# Fitting a nanobody to a dehydrogenase domain

A glutamate on one of the target's helices is the most distinctive residue of this site: it meets the starting nanobody through a salt bridge, a hydrogen bond and side-chain packing all at once. The target is a 3-hydroxyacyl-CoA dehydrogenase NAD-binding domain-containing protein from Bacillales. Every effect on binding described here comes from a computed interface score on modelled structures, not from an experiment.

Target sequence: MKILVIGTGYVGTTTALVFAEMGYKVTGLDADRNNIDLLGEGTLYFYEPGLESILVKHLQEGNIKFTTDSESAIKEADIIFICTETPSGLDGSADLQNMKEVSCIRIIV

Starting nanobody: DVQLVESGGGLVQPGGSLRLSCAASESIVPRHVMAWYRQGPGEQRELVAVIVRDGDTTYADSVKGRFTISRDNAKNMVYLLMSNLRPEDTAVYYCNRFGAGPWGQGTQVTVSS

Predicted structure:
């Protein structure tokens, strides 16, 4: 079973690694090429003890991969999780513009 | 561009030891997961050892207990201590960020009686 996680922020990346630990084949998709490249190199943009070793393991075993190619990733997926930030401040409030929410929504393909 | 210079290879007899060094341009060693790879005659390049930023290490089964990866973040250096060398360890050895290219010239290790 192949899982796609869209959005490789802290929540999305952590979620993807949990699924890989459970034995699923996981693809992380994000538009940010720099973060995708770092993740493919086993390097996290955030620090969490022990998590880089888990990432390296699953990269070596082929259980997780990262891409910016949305069309190929979506076509391969059995289940999609969307872990994206919700923009704040679209109503014009300055306080709301600095707030971000992250959620994961499952989509059965 | 990141440049990586491997050194310390040579000819040794079986059972011998070598210490390989990798000097990186820029301050990449403290910021990345680092690895050693090797490519034997007519073979594909293979992963030998990995060191993540918090210090955990992993090794290919063929070298466990004989090789030790380490790094010196202040000097921007990565090392591979190889002991109890076998003819099968003969290869060109490369260092890099885990999963990355391009590659340096590598350093030749030859284990022969």
């Amino acid at each position: 079973m192949k899982i796609l996680v869209i959005g490789t922020g802290y929540v999305g990346t952590t979620t993807a690694l949990v699924f890989a630990e459970m034995g699923y084949k996981v693809t992380g998709l994000d538009a940010d090429r720099n973060n995708i490249d770092l993740l493919g190199e086993g390097t996290l943009y955030f620090y969490e003890p022990g998590l880089e070793s888990i990432l390296v393991k699953h990269l070596q075993e082929g259980n997780i991969k990262f891409t910016t190619d949305s069309e190929s990733a979506i076509k391969e997926a059995d289940i999609i999780f969307i872990c994206t930030e919700t923009p704040s401040g679209l109503d014009g409030s300055a306080d709301l513009q600095n707030m971000k929410e992250v959620s994961c929504i499952r989509i059965i393909v | 561009d990141v440049q990586l210079v491997e050194s310390g290879g040579g000819l040794v007899q079986p059972g011998g030891s070598l210490r390989l060094s990798c000097a990186a341009s820029e301050s990449i060693v403290p910021r990345h997961v680092m690895a050693w790879y090797r490519q034997g005659p007519g073979e594909q390049r293979e992963l030998v050892a990995v060191i993540v930023r918090d210090g955990d290490t992993t090794y290919a089964d063929s070298v466990k207990g004989r090789f030790t990866i380490s790094r010196d973040n202040a000097k921007n250096m990565v090392y591979l201590l190889m002991s109890n060398l076998r003819p099968e360890d003969t290869a060109v050895y490369y260092c890099n960020r885990f999963g990355a290219g391009p590659w340096g010239q590598g350093t030749q290790v030859t284990v022969s009686s």

That glutamate is target E52, and the binder reaches it with V52 and R53 of CDR2. In CDR1, V33 lies against the target loop at G42 and T43, while F98 of CDR3 rests on target E41, V56, L59 and Q60. Each mutant is made from, and compared with, the parent sequence, meaning the best design so far.

## CDR3 and the patch around target L59

What happens when F98P and G99I are made together in CDR3?

The mutant is predicted to bind far more weakly. No reliable binding mode emerges, so it has no new contacts to read. Proline removes the ring that covers target V56 and L59, and both mutations restrict the backbone, so either lost packing or a reshaped loop could be responsible.

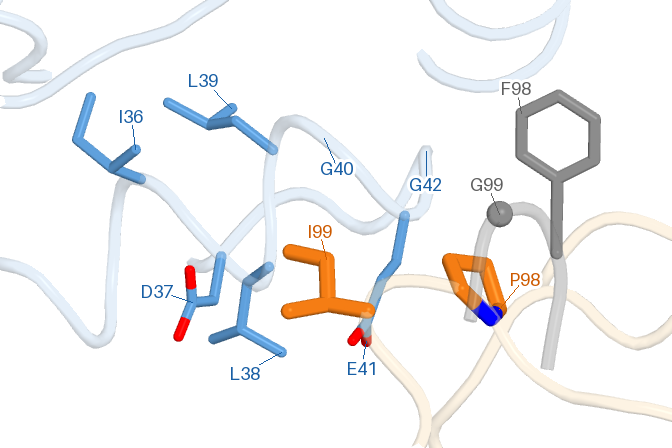
F98P and G99I near target L38, G40 and E41, with old side chains in gray, new ones in orange and target residues in blue. Throughout, dashed lines are the polar contacts of just the one model drawn; only those that persist from model to model count as bonds in the text.

How does the binder respond to V52I in CDR2 with F98W in CDR3?

It is far inferior by the score. Both side chains stay hydrophobic but grow, and the model cannot place the nanobody with confidence. There may be little spare room where binder V52 meets target E52, or where F98 meets the target's V56 and L59.

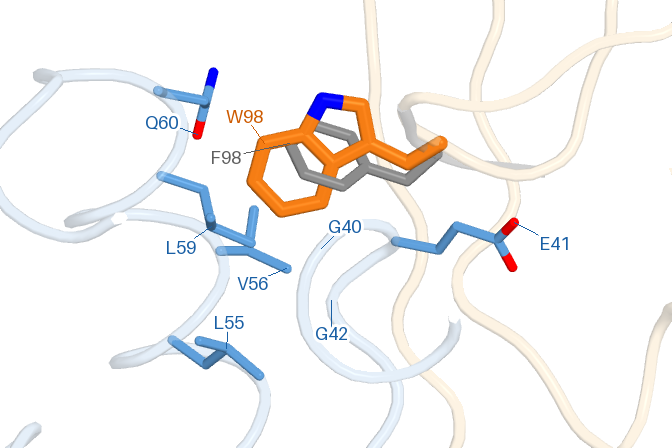
F98W beside target E41, V56, L59 and Q60.

What comes of pairing P30S in CDR1 with G99R in CDR3?

This mutant is predicted to bind more tightly and becomes the parent sequence. Where glycine makes no lasting contact, R99 lies along target L59 and hydrogen-bonds to the backbone of G40 and L59. Arginine suits such a spot, with a hydrocarbon stem for packing and a tip rich in hydrogen-bond donors. Position 30 has no stable contact before or after, so R99 is the likelier cause, though serine may alter the shape of CDR1.

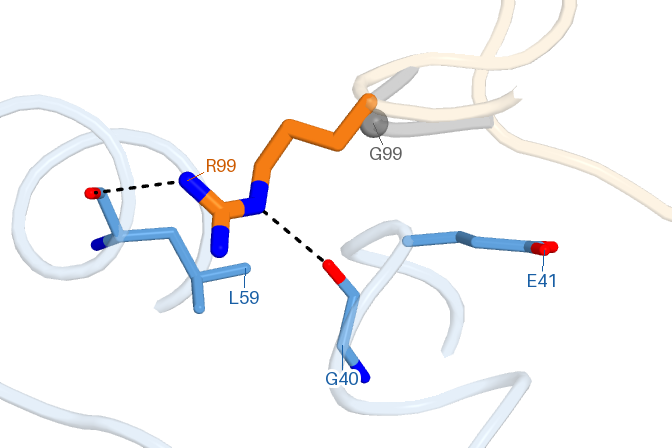
G99R with target G40, E41 and L59.

## CDR2 and the surface around target E52

What do D56E and T58R do in CDR2?

Predicted binding is much weaker, and the nanobody shifts to a different pose. The hydrogen bond from D56 to target S53 is gone, and E56 sits near the like charge of target E41. R58, replacing a threonine with no regular partner, forms salt bridges with target D37 and E41 and leans on L38. These new contacts apparently cannot make up for leaving the original arrangement.

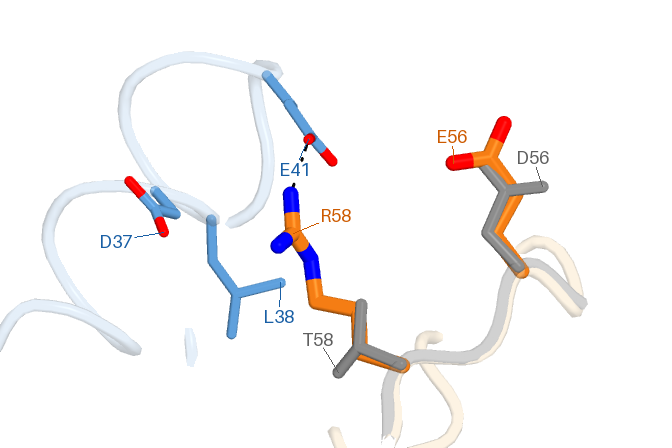
T58R and D56E with target D37, L38 and E41.

How do R53G and T58S fare in the same loop?

The pair is superior by the score and is carried forward. Glycine keeps the backbone hydrogen bond to target E52, but gives up arginine's salt bridge, its packing against target T43 and E52, and its hydrogen bond to the L44 backbone. Neither residue at position 58 engages the target steadily. The contacts do not explain the gain, though a more flexible loop is one possibility.

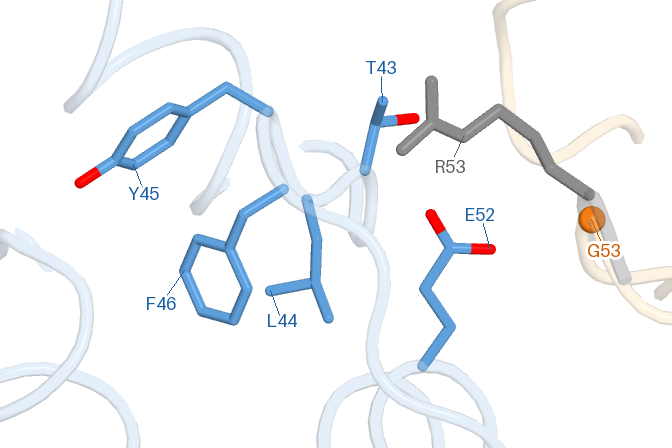
R53G near target T43, L44 and E52.

What follows from H32L in CDR1 with D54T in CDR2?

The mutant is predicted to bind more weakly. T54 trades a hydrogen bond to the backbone of target G50 for packing against Y47. Binder H32 grazes target L38, E41 and T43, whereas leucine misses E41, and binder A100 also loses its contact there. Any of these losses could outweigh the new packing.

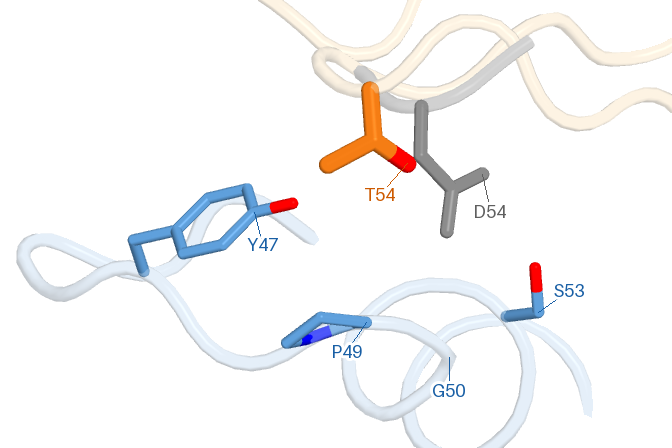
D54T among target Y47, P49, G50 and S53.

## CDR1 and CDR3 along target G40 to T43

What is the effect of R31S and H32Q, neighbours in CDR1?

By the score, the result is far inferior to the parent sequence. R31 only brushes target T43, and H32 touches the target just as lightly, yet the mutant has no dependable pose. Such faint contacts do not account for the drop, so these residues may help shape the loop that presents V33.

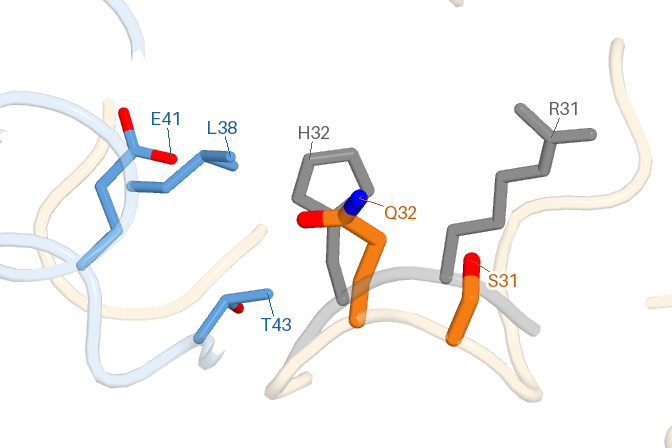
R31S and H32Q beside target L38, E41 and T43.

And if R31K in CDR1 is combined with R99F in CDR3?

Binding is predicted to be much weaker, with no convincing placement on the target. Lysine preserves the charge at position 31, but a phenyl ring cannot reproduce the hydrogen bond from R99 to the target G40 backbone. That makes R99F the more obvious suspect, although neither mutation is tested alone.

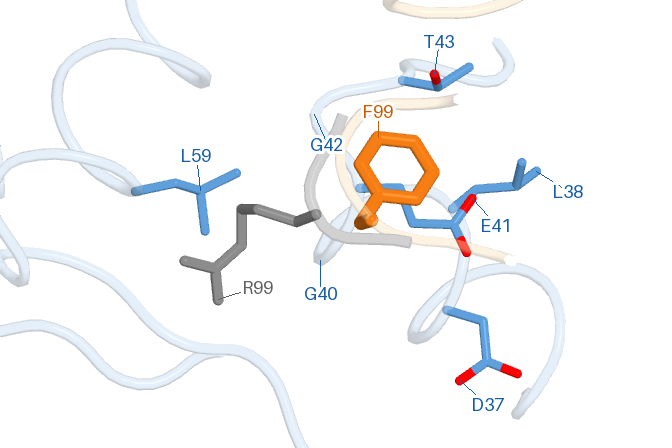
R99F near target G40, E41 and L59.

Where do D54A in CDR2 and R99K in CDR3 leave the design?

They leave it inferior by the score. K99 still rests on target L59 but lacks the hydrogen bond to G40, while A54 loses the bond to target G50 and merely skims E52. Either missing bond to the target backbone could matter. Positive charge alone does not seem to reproduce what arginine does at position 99.

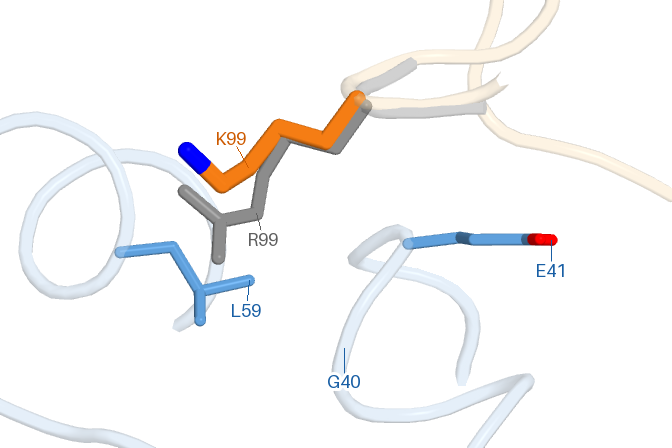
R99K with target G40, E41 and L59.

How does V33L in CDR1 work alongside F98W?

The model predicts far weaker binding and settles on no clear pose. In the parent sequence, V33 fits against target G42 and V56 while its backbone hydrogen-bonds to T43, and F98 also touches V56. Enlarging both may crowd this shared surface. Both mutants carrying F98W fare badly, but each has a second mutation.

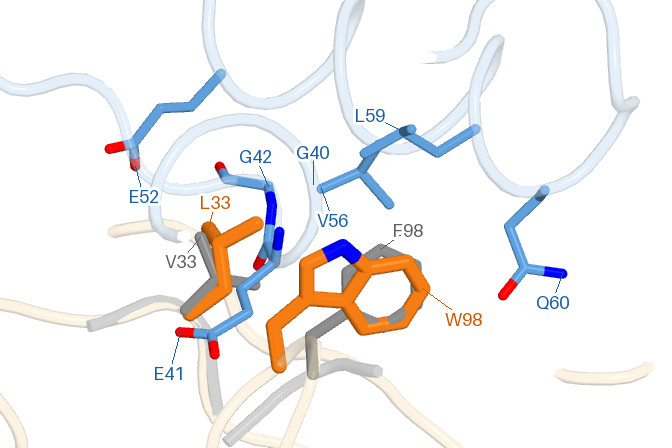
F98W and V33L around target G42, V56 and L59.

What about R31M in CDR1 with F98Q in CDR3?

This combination is far inferior by the score, and its position on the target is uncertain. Polar glutamine is probably a poor substitute for an aromatic ring on the hydrophobic target residues V56 and L59. Methionine also removes a positive charge near an acidic site, which may add to the loss.

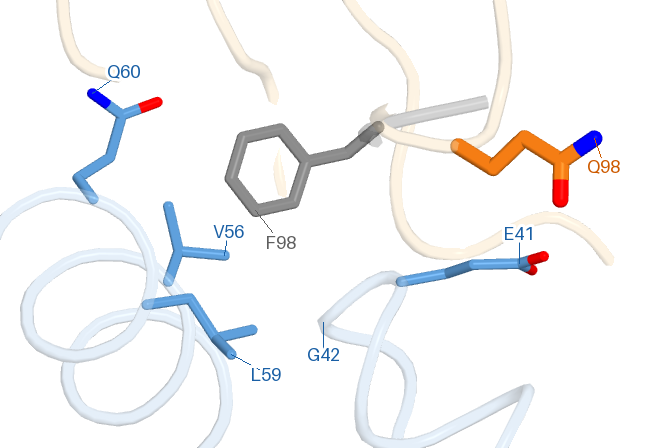
F98Q beside target E41, V56, L59 and Q60.

What do two tyrosines, V33Y in CDR1 and A100Y in CDR3, bring?

They bring much weaker predicted binding and no trustworthy complex. Both replace small side chains that lie directly on the target, V33 against G42 and V56, and A100 against E41. A bulky ring at either position could hold the two surfaces apart.

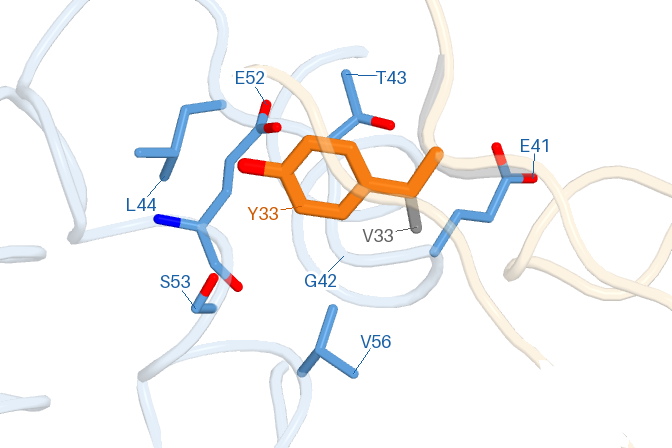
V33Y near target G42, T43, E52 and V56.

What happens when S30P and R99G restore two starting residues?

The mutant is predicted to bind far more weakly than the parent sequence. Glycine has no side chain to reach target G40 or L59, and no reliable pose remains. The starting nanobody does have a pose with P30 and G99, so R99 or S30 may matter more once R53G and T58S are present.

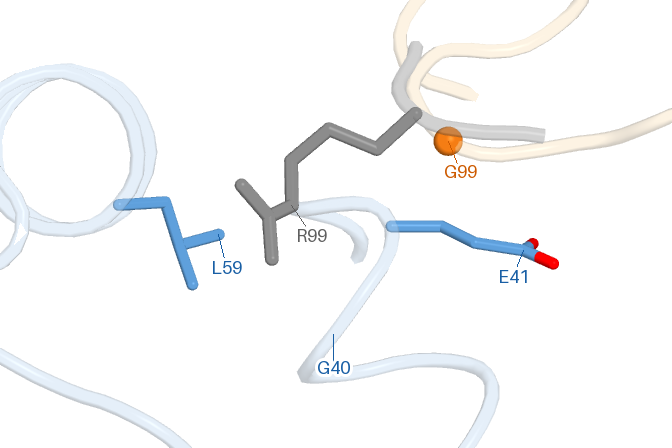
R99G with target G40, E41 and L59.

How does the pair V33N and R99L compare?

It is far inferior by the score, and the model finds no firm placement. Asparagine puts a polar amide where valine packs against target G42 and V56. Leucine could in principle touch target L59, but its side chain cannot hydrogen-bond to G40. Each mutation plausibly mismatches its part of the surface.

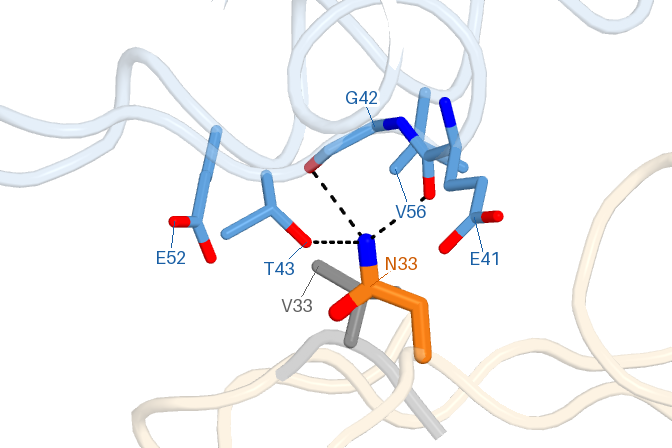
V33N beside target G42, T43 and V56.

## The region between target T43 and E52

What results from H32Y in CDR1 with V52A in CDR2?

Predicted binding is far weaker, with no well-defined pose. Alanine trims the side chain that rests on target E52, while tyrosine adds bulk near target L38, E41 and T43. Mutants with a smaller or a larger residue at binder position 52 both do poorly, which suggests that valine fits well, though the accompanying mutations leave this open.

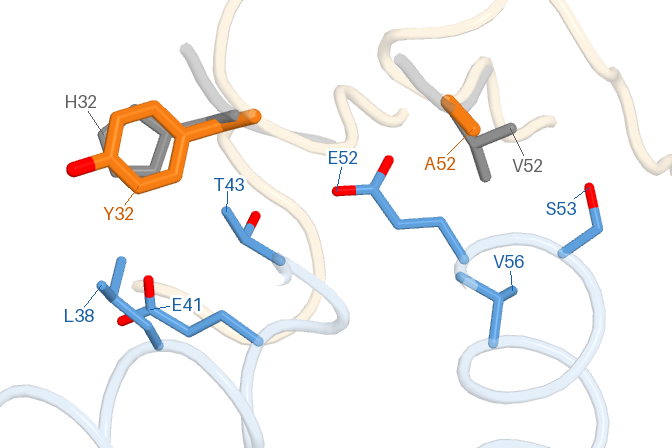
H32Y and V52A with target L38, E41, T43 and E52.

What results from G53K in CDR2 with G101E in CDR3?

The mutant is predicted to bind more tightly and becomes the parent sequence. K53 keeps the backbone hydrogen bond to target E52, adds packing and a salt bridge there, and hydrogen-bonds to the target L44 backbone. Meanwhile, binder D54 loses its bond to target G50. Position 101 makes no lasting contact either way, so lysine is the likelier source of the gain. Arginine makes similar contacts at position 53 in an inferior design, however, so the salt bridge cannot be the whole explanation.

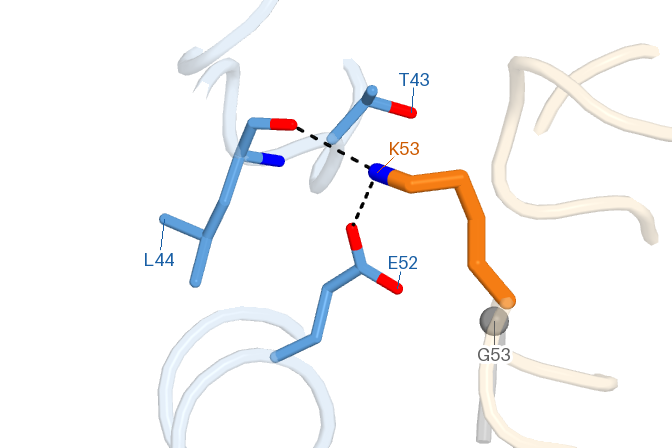
G53K with target T43, L44 and E52.

## The whole interface

The best design carries P30S, R53K, T58S, G99R and G101E. It is predicted to bind far more tightly than the starting nanobody, and its interface is modelled with confidence.

Final nanobody: DVQLVESGGGLVQPGGSLRLSCAASESIVSRHVMAWYRQGPGEQRELVAVIVKDGDTSYADSVKGRFTISRDNAKNMVYLLMSNLRPEDTAVYYCNRFRAEPWGQGTQVTVSS

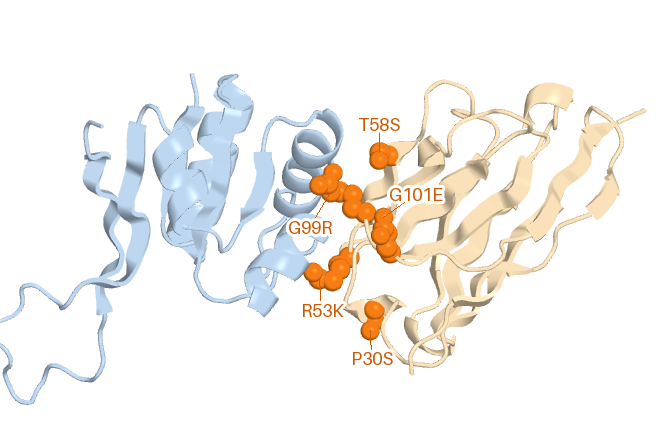
The final complex, with the target in pale blue, the binder in pale orange and side chains that differ from the start as orange spheres.

The predictions favor a closely fitted hydrophobic centre, with binder V33, V50 and F98 on target V56, and F98 also on L59. Around it, binder L47 rests on target Q60, V52 on E52 and A100 on E41, while binder D56 hydrogen-bonds to target S53.

They also favor long, positively charged side chains that reach the target's acids and backbone oxygens. In the best design, binder K53 meets target E52 and L44, R97 pairs with E41, and R99 hydrogen-bonds to G40 and L59. Of the residues tried at position 99, arginine is the best supported.

The changes to avoid, by these predictions, are added bulk or polarity at binder positions 33 and 98, resizing V52, enlarging A100, replacing R31 or H32, and the pose-shifting pair D56E and T58R. Every mutant carries two mutations, so each preference at a single position remains an inference.